Q: What is the target?

A: An AraC-family transcriptional regulator from Vibrio, possibly just one domain of it. The site spans several helices and adjoining loops, and the binder is a nanobody.

Q: The target sequence is: MTWHANFTDQVFTALMPYVREHNLTLDNAAKLLKMSPRTLQRRLNEERTNFRHIKDNLLFTVAVEMMGEELSLTHIASQLGFSDISHFSRSFKRISGLTPKLYQRTVLSLNPSQR
The starting nanobody is: QVQLVESGGGLVQAGGSLRLSCAVSGRTSSIYFVGWFRQAPGKEREFVATINWNVGFTLYADSVKGRFTISRDTAKNMVFLQMNSLKIEDTALYYCAVMVKEASETPPSAGEYQYWGQGTQVTVSS

In silico complex, binder last:
């Protein structure tokens, strides 16, 4: 018997197409998922995560895809809705433990399959 | 406040395979990397492979690239090292280690890992 993806995975998958619209707030995500913001946060908390963590993971995933498209880090930061490259770097570093520049220069060059 | 228990070591013939496991417990919410290091008698501890806990990217030492695969199961708090095409020079005590800080270099050096397991012995015979 196969098990279905948990709610966190469902949220991640559902929100992925909207990441580049850089308007992915808790309220807007809740509207997309057809539930209240309180319900969304509660269900995530039951799985020991929160919206910030999911958003950081989504932003990381799309940022890495955009690095593979040869976009500059400044352009990526702008397209993902960050006010500047410093805010982008903090978000990227918060989830991955690496700055975007270090990730691009090392992980992507050493492990091309992770593009 | 993180505890690590390695298992899966043993004796294997050259060309064989072995899978190491690392059970991670305690305060897992702060983990950035879980890595494998190894130390042969009379040699310095060397980096083998590491995996990012949150997003899953991996880094390998050149000496094991293509032969070893690191993976993780965050639901079970487990990290694995699949070792294929084993060579006599892979003989060592293998340590699992956890890094709870952002990296200052890549791959992160042993000094950047705060928690270490007891090690599991891998012996490759001809």
């Amino acid at each position: 018997m196969t098990w279905h993806a948990n709610f966190t995975d469902q949220v991640f998958t559902a929100l992925m197409p909207y990441v580049r619209e850089h308007n992915l707030t808790l309220d807007n995500a809740a509207k997309l998922l057809k539930m209240s913001p309180r319900t969304l946060q509660r269900r995530l908390n039951e799985e020991r995560t929160n919206f910030r963590h999911i958003k950081d993971n989504l932003l990381f995933t799309v940022a890495v895809e955009m690095m593979g498209e040869e976009l500059s880090l400044t352009h990526i930061a702008s397209q993902l809705g960050f006010s500047d490259i410093s805010h982008f770097s903090r978000s990227f570093k918060r989830i991955s433990g690496l700055t975007p520049k270090l990730y691009q220069r090392t992980v992507l060059s050493l492990n091309p399959s992770q593009r | 406040q993180v505890q690590l228990v390695e298992s899966g070591g043993g004796l294997v013939q050259a060309g064989g395979s072995l899978r190491l496991s690392c059970a991670v417990s305690g305060r897992t919410s702060s983990i950035y990397f879980v890595g494998w290091f190894r130390q042969a008698p009379g040699k310095e501890r060397e980096f083998v492979a590491t995996i990012n806990w949150n997003v899953g990217f991996t880094l390998y030492a050149d000496s094991v690239k293509g032969r070893f695969t690191i993976s993780r199961d965050t639901a079970k708090n487990m990290v694995f090292l699949q070792m294929n095409s084993l060579k006599i020079e892979d003989t060592a005590l293998y340590y699992c280690a956890v890094m709870v800080k952002e990296a200052s270099e890549t791959p992160p050096s042993a000094g950047e890992y705060q928690y270490w397991g007891q090690g599991t012995q891998v012996t490759v015979s001809s």
How are the variants judged?

A: Each is compared with the incumbent, the best design so far. All structures and binding changes come from a model that scores predicted interfaces, and nothing is measured. Numbering is sequential along each chain, with no antibody scheme.

Q: What does N52H/A103L do?

A: It is far inferior by the score, with no reliable placement on the target. In the incumbent, N52 in CDR2 hydrogen-bonds to the backbone of target S96, and A103 in CDR3 makes a backbone bond with target G97. Larger side chains may crowd this close approach.

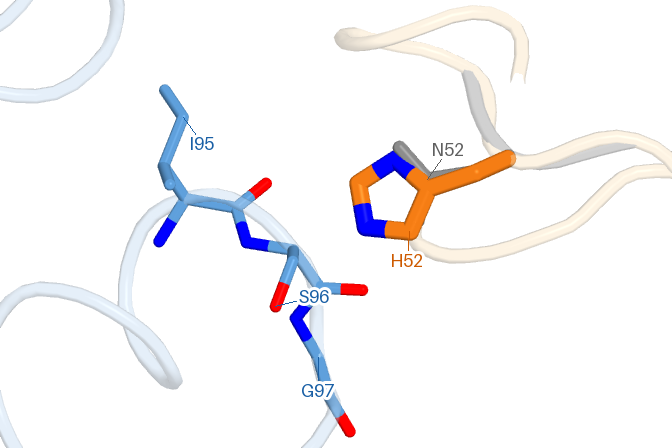
N52H overlaid on the incumbent's pose near target I95, S96 and G97, with the old side chain gray, the new orange and target residues blue. Dashes in these pictures mark polar contacts in a single prediction; the text goes by what most predictions agree on, which may be fewer bonds.

Q: And N54S/L59F/T106D?

A: The score makes it far inferior, and the pose is uncertain. In CDR2, N54 bonds to the backbone of target I95 and L59 touches target V107, while CDR3's T106 meets target L102 and T106. Serine may fall short, phenylalanine may crowd, or aspartate's charge may suit leucine poorly.

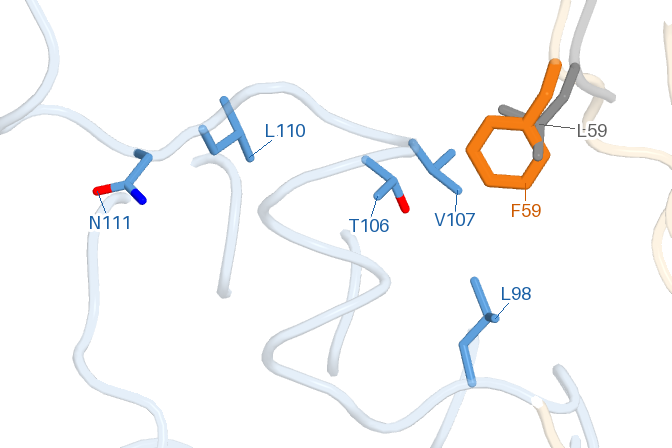
L59F near target T106, V107 and L110.

Q: How does Y32L/F57L fare?

A: Far inferior by the score, with no trustworthy complex. CDR1's Y32 bonds to the backbone of target R94, and CDR2's F57 lies against target F60, L98, Y103 and V107. Leucine offers neither a hydroxyl nor a broad ring, and either loss could matter.

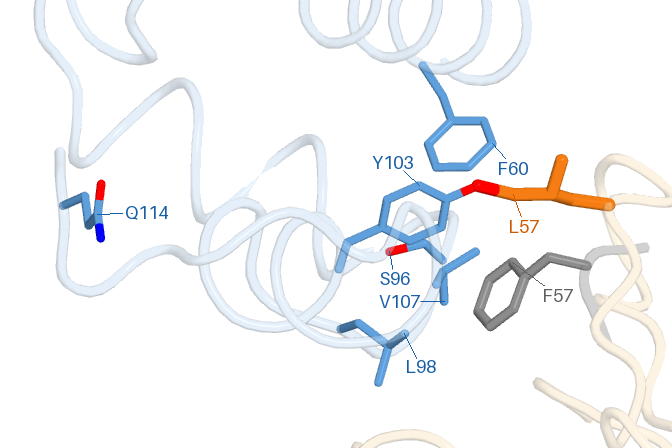
F57L among target F60, L98, Y103 and V107.

Q: What about N54G/V55G/F57I?

A: This variant scores as far inferior and finds no clear pose. The glycines remove N54's contact with target I95 and V55's with target F60, and probably loosen CDR2. Isoleucine also offers less surface than F57.

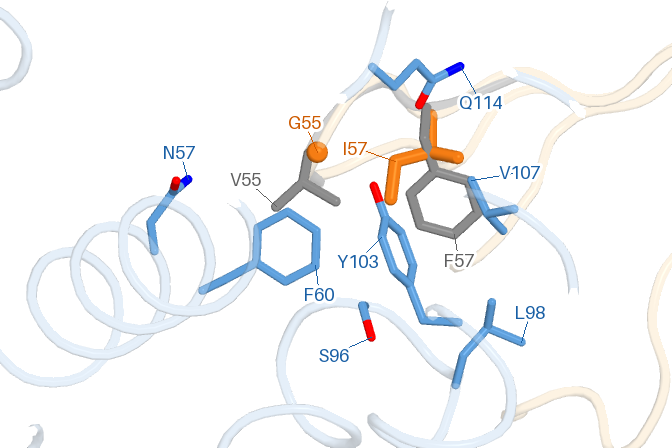
F57I/V55G overlaid on the incumbent's pose near target F60, L98 and Y103.

Q: Y32S/F33Y/F57R?

A: By the score it is far inferior, and its docking is unresolved. Y32 loses the ring resting on target S96 and G97, CDR1's F33 gains a hydroxyl beside target L98, and F57 becomes charged. The added polarity plausibly conflicts with this oily patch.

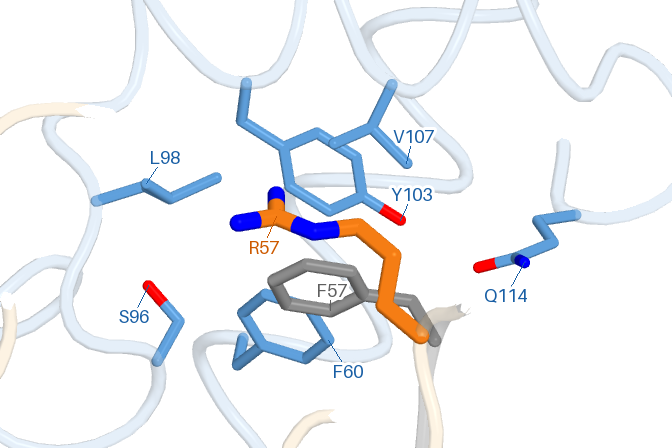
F57R overlaid on the incumbent's pose near target F60, L98, Y103 and V107.

Q: What happens with K101G/S104G/T106S?

A: It is superior by the score and becomes the incumbent. CDR3 positions 101 and 104 have no stable target contact before or after, and S106 only grazes target L102 and T106, where threonine rests more fully. Elsewhere, L59 gains contact with target L110, framework K65 bonds to that residue's backbone, and P107 meets target L98. A more flexible CDR3 may let the nanobody settle differently, but no single mutation can be credited.

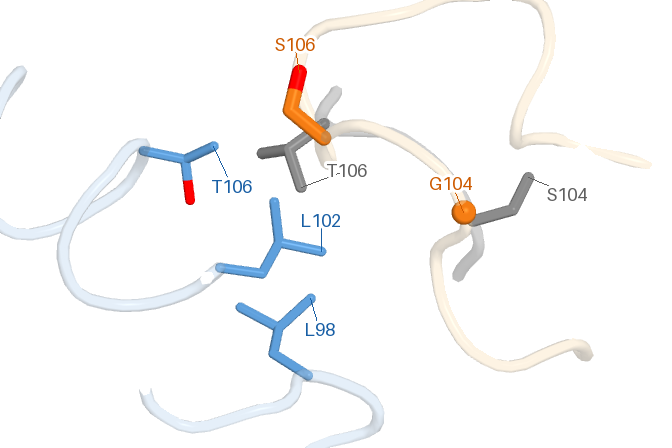
T106S/S104G near target L98, L102 and T106.

Q: What does F57L/T58Q do on that background?

A: The score rates it far inferior, with no dependable pose. Leucine again shrinks F57's contact surface. T58 in CDR2 bonds to target N111 through its backbone, which glutamine retains, so that contact does not directly explain the drop.

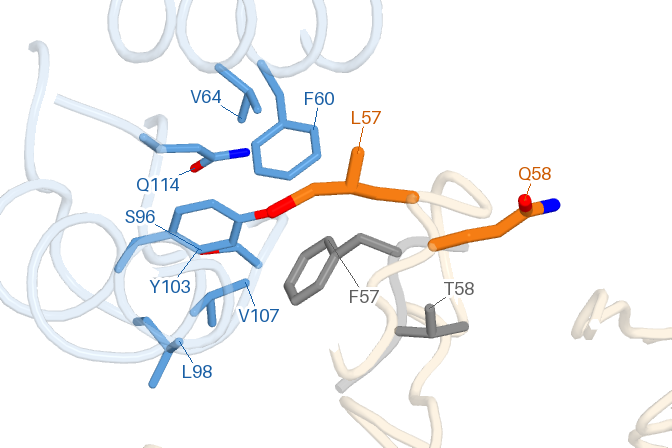
F57L/T58Q near target F60, Y103, V107 and Q114.

Q: And F33R/V55Y?

A: It ranks far inferior by the score, and its position is unsettled. Arginine brings charge to where F33 meets target L98, while tyrosine may be too bulky for V55's place against target F60.

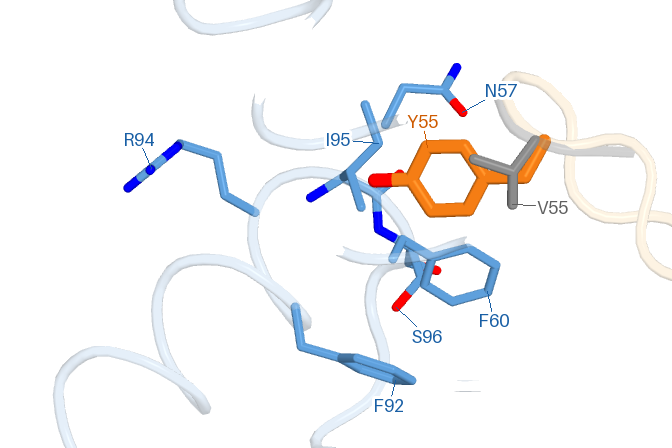
V55Y overlaid on the incumbent's pose near target F60, I95 and S96.

Q: How about E102Y/A103M/E105Y?

A: Far inferior on the score, with no credible docking. The mutations remove E102's salt bridge to target K93, enlarge A103 beside target G97, and put a ring at E105, which only brushes target L102. So much bulk may distort CDR3.

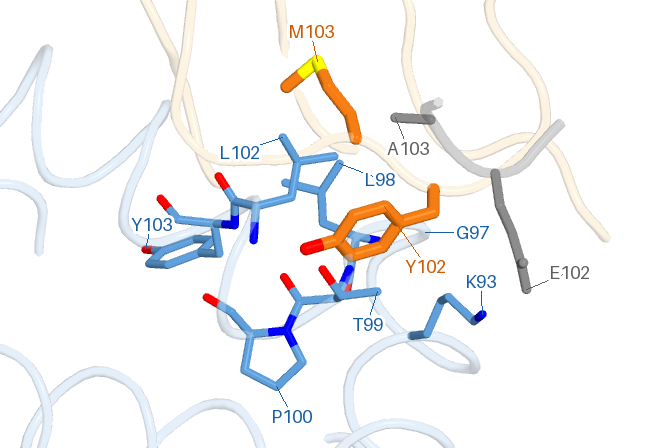
E102Y/A103M overlaid on the incumbent's pose near target K93, G97 and L102.

Q: Y32S/F57W/P107G?

A: The score puts it far below the incumbent, and the model cannot place it reliably. The rings of Y32, against target S96 and G97, and P107, against target L98, disappear. Tryptophan keeps position 57 aromatic but may overfill the space.

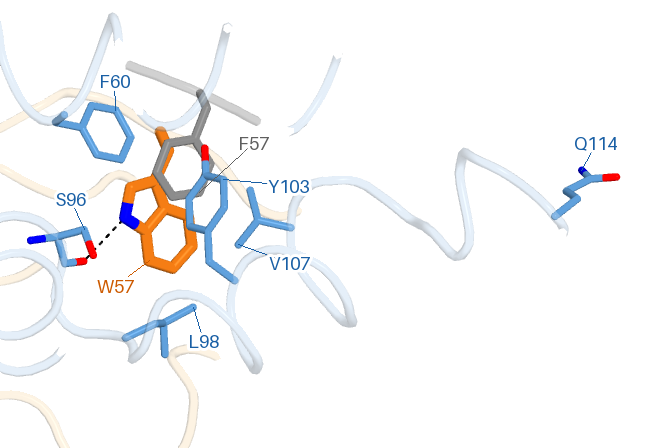
F57W among target F60, L98, Y103 and V107.

Q: What comes of V55Q/E102W?

A: A far inferior score and an uncertain pose. Glutamine puts a polar amide where V55 touches target F60, and tryptophan replaces E102's acid near target K93 with a large ring. Either could be responsible.

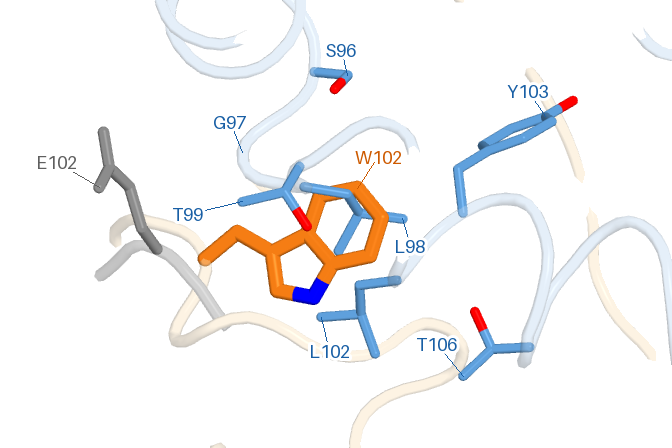
E102W overlaid on the incumbent's pose near target G97, L98 and L102.

Q: And N54Y/F57Y?

A: By the score, far inferior, with no convincing arrangement. N54's small amide beside target I95 becomes a bulky ring. F57 gains only a hydroxyl, which could be costly to bury near target L98 and V107, though its effect is not isolated.

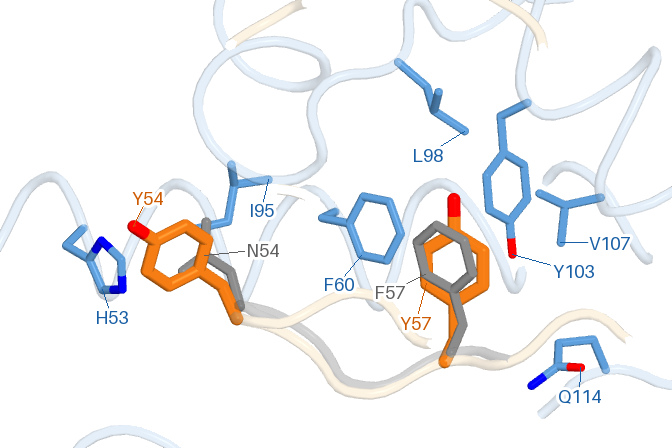
F57Y/N54Y overlaid on the incumbent's pose near target F60, I95 and Y103.

Q: What about V55L/G101K?

A: This one is superior by the score and takes over as incumbent. Where valine touches only target F60, L55 also reaches I95 and S96, while the restored K101 still has no lasting target contact. L59 and S106 gain packing on target T106 and L102 respectively, and A103's backbone bonds to target K93. N54 loses its contacts with target I95, and E102 its salt bridge. Leucine's longer nonpolar reach is a plausible cause, though the two mutations are not separated.

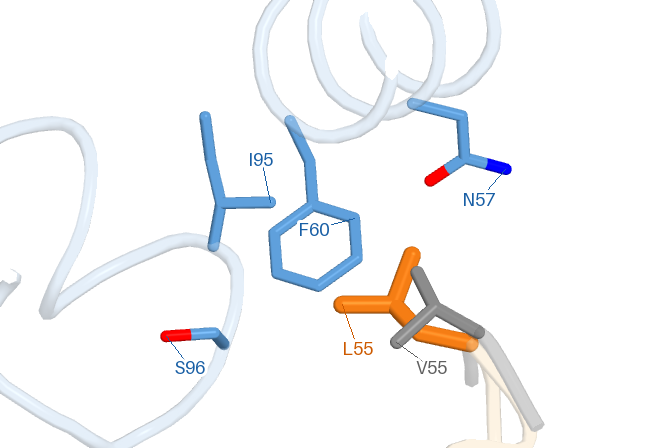
V55L near target F60, I95 and S96.

Q: How does L55Q/F57V compare?

A: It is far inferior by the score and lacks a reliable pose. L55 and F57 both rest on target F60 and S96. Making one polar and the other small probably undermines that shared packing.

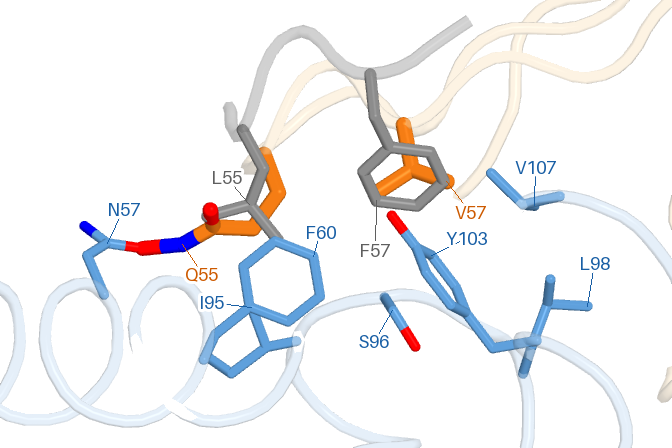
F57V/L55Q near target F60, I95, S96 and L98.

Q: F33I/L59N?

A: The score marks it far inferior, leaving its placement in doubt. Isoleucine may not cover target L98 as F33's ring does, and asparagine is a polar substitute for L59 against target T106 and L110.

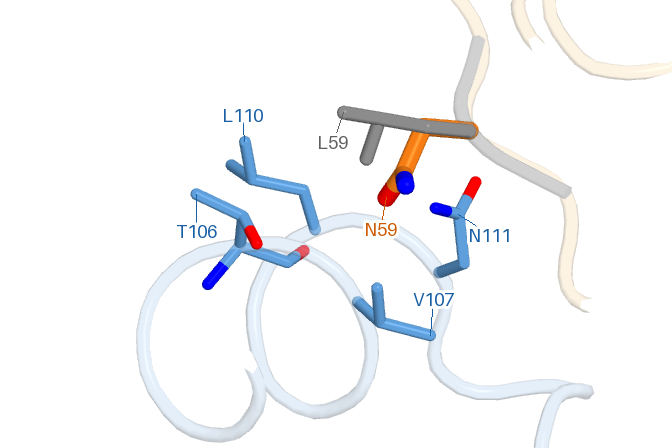
L59N overlaid on the incumbent's pose near target T106, V107 and L110.

Q: And L55E/T58I/L59Y?

A: It comes out far inferior by the score, without a well-defined complex. Glutamate brings charge toward target F60 and I95, isoleucine lacks T58's hydroxyl for bonding to target Q114, and tyrosine may crowd L59's place beside target L110.

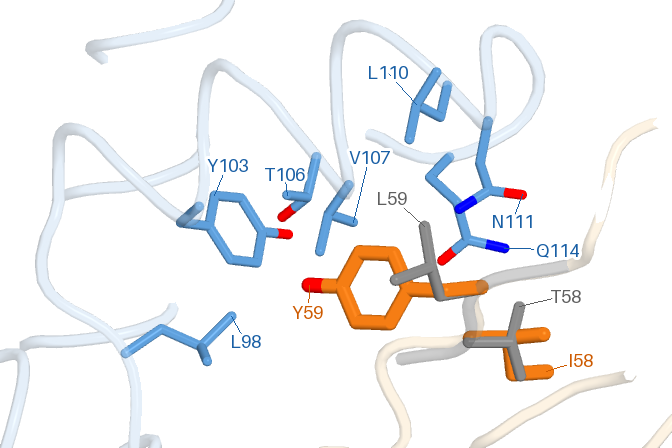
L59Y/T58I overlaid on the incumbent's pose near target L110, N111 and Q114.

Q: Which design is best overall?

A: The one carrying V55L/S104G/T106S, with K101 back as it starts. It is far superior to the starting nanobody by the score, and its predicted interface is moderately confident.
Its sequence is: QVQLVESGGGLVQAGGSLRLSCAVSGRTSSIYFVGWFRQAPGKEREFVATINWNLGFTLYADSVKGRFTISRDTAKNMVFLQMNSLKIEDTALYYCAVMVKEAGESPPSAGEYQYWGQGTQVTVSS

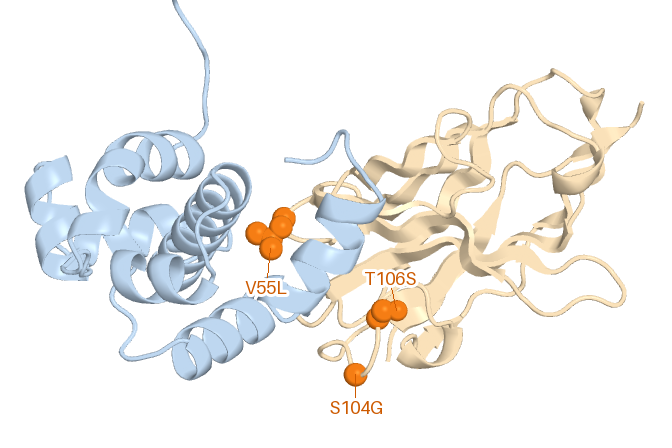
The final complex, with the target pale blue, the binder pale orange and side chains that differ from the start as orange spheres.

Q: What does this target want from a binder?

A: The predictions favor a snug nonpolar core: F57 against target F60, L98, Y103 and V107, L55 against target F60 and I95, F33 and P107 on target L98, and L59 on target T106 and L110.

Around it, they favor hydrogen bonds to the target's backbone, from Y32's hydroxyl to R94, N52's amide to S96, K65's amine to L110, and A103's backbone to K93 and G97. Binder T58 adds bonds to target N111 and Q114. Small residues at binder positions 104 and 106 appear to suit CDR3, while E102's salt bridge and N54's hydrogen bond seem dispensable.

The predictions argue against charged or polar groups in the core, extra bulk near target S96 and G97, and replacing F57. Every variant combines mutations, however, so these preferences are inferences, and real binding remains unknown.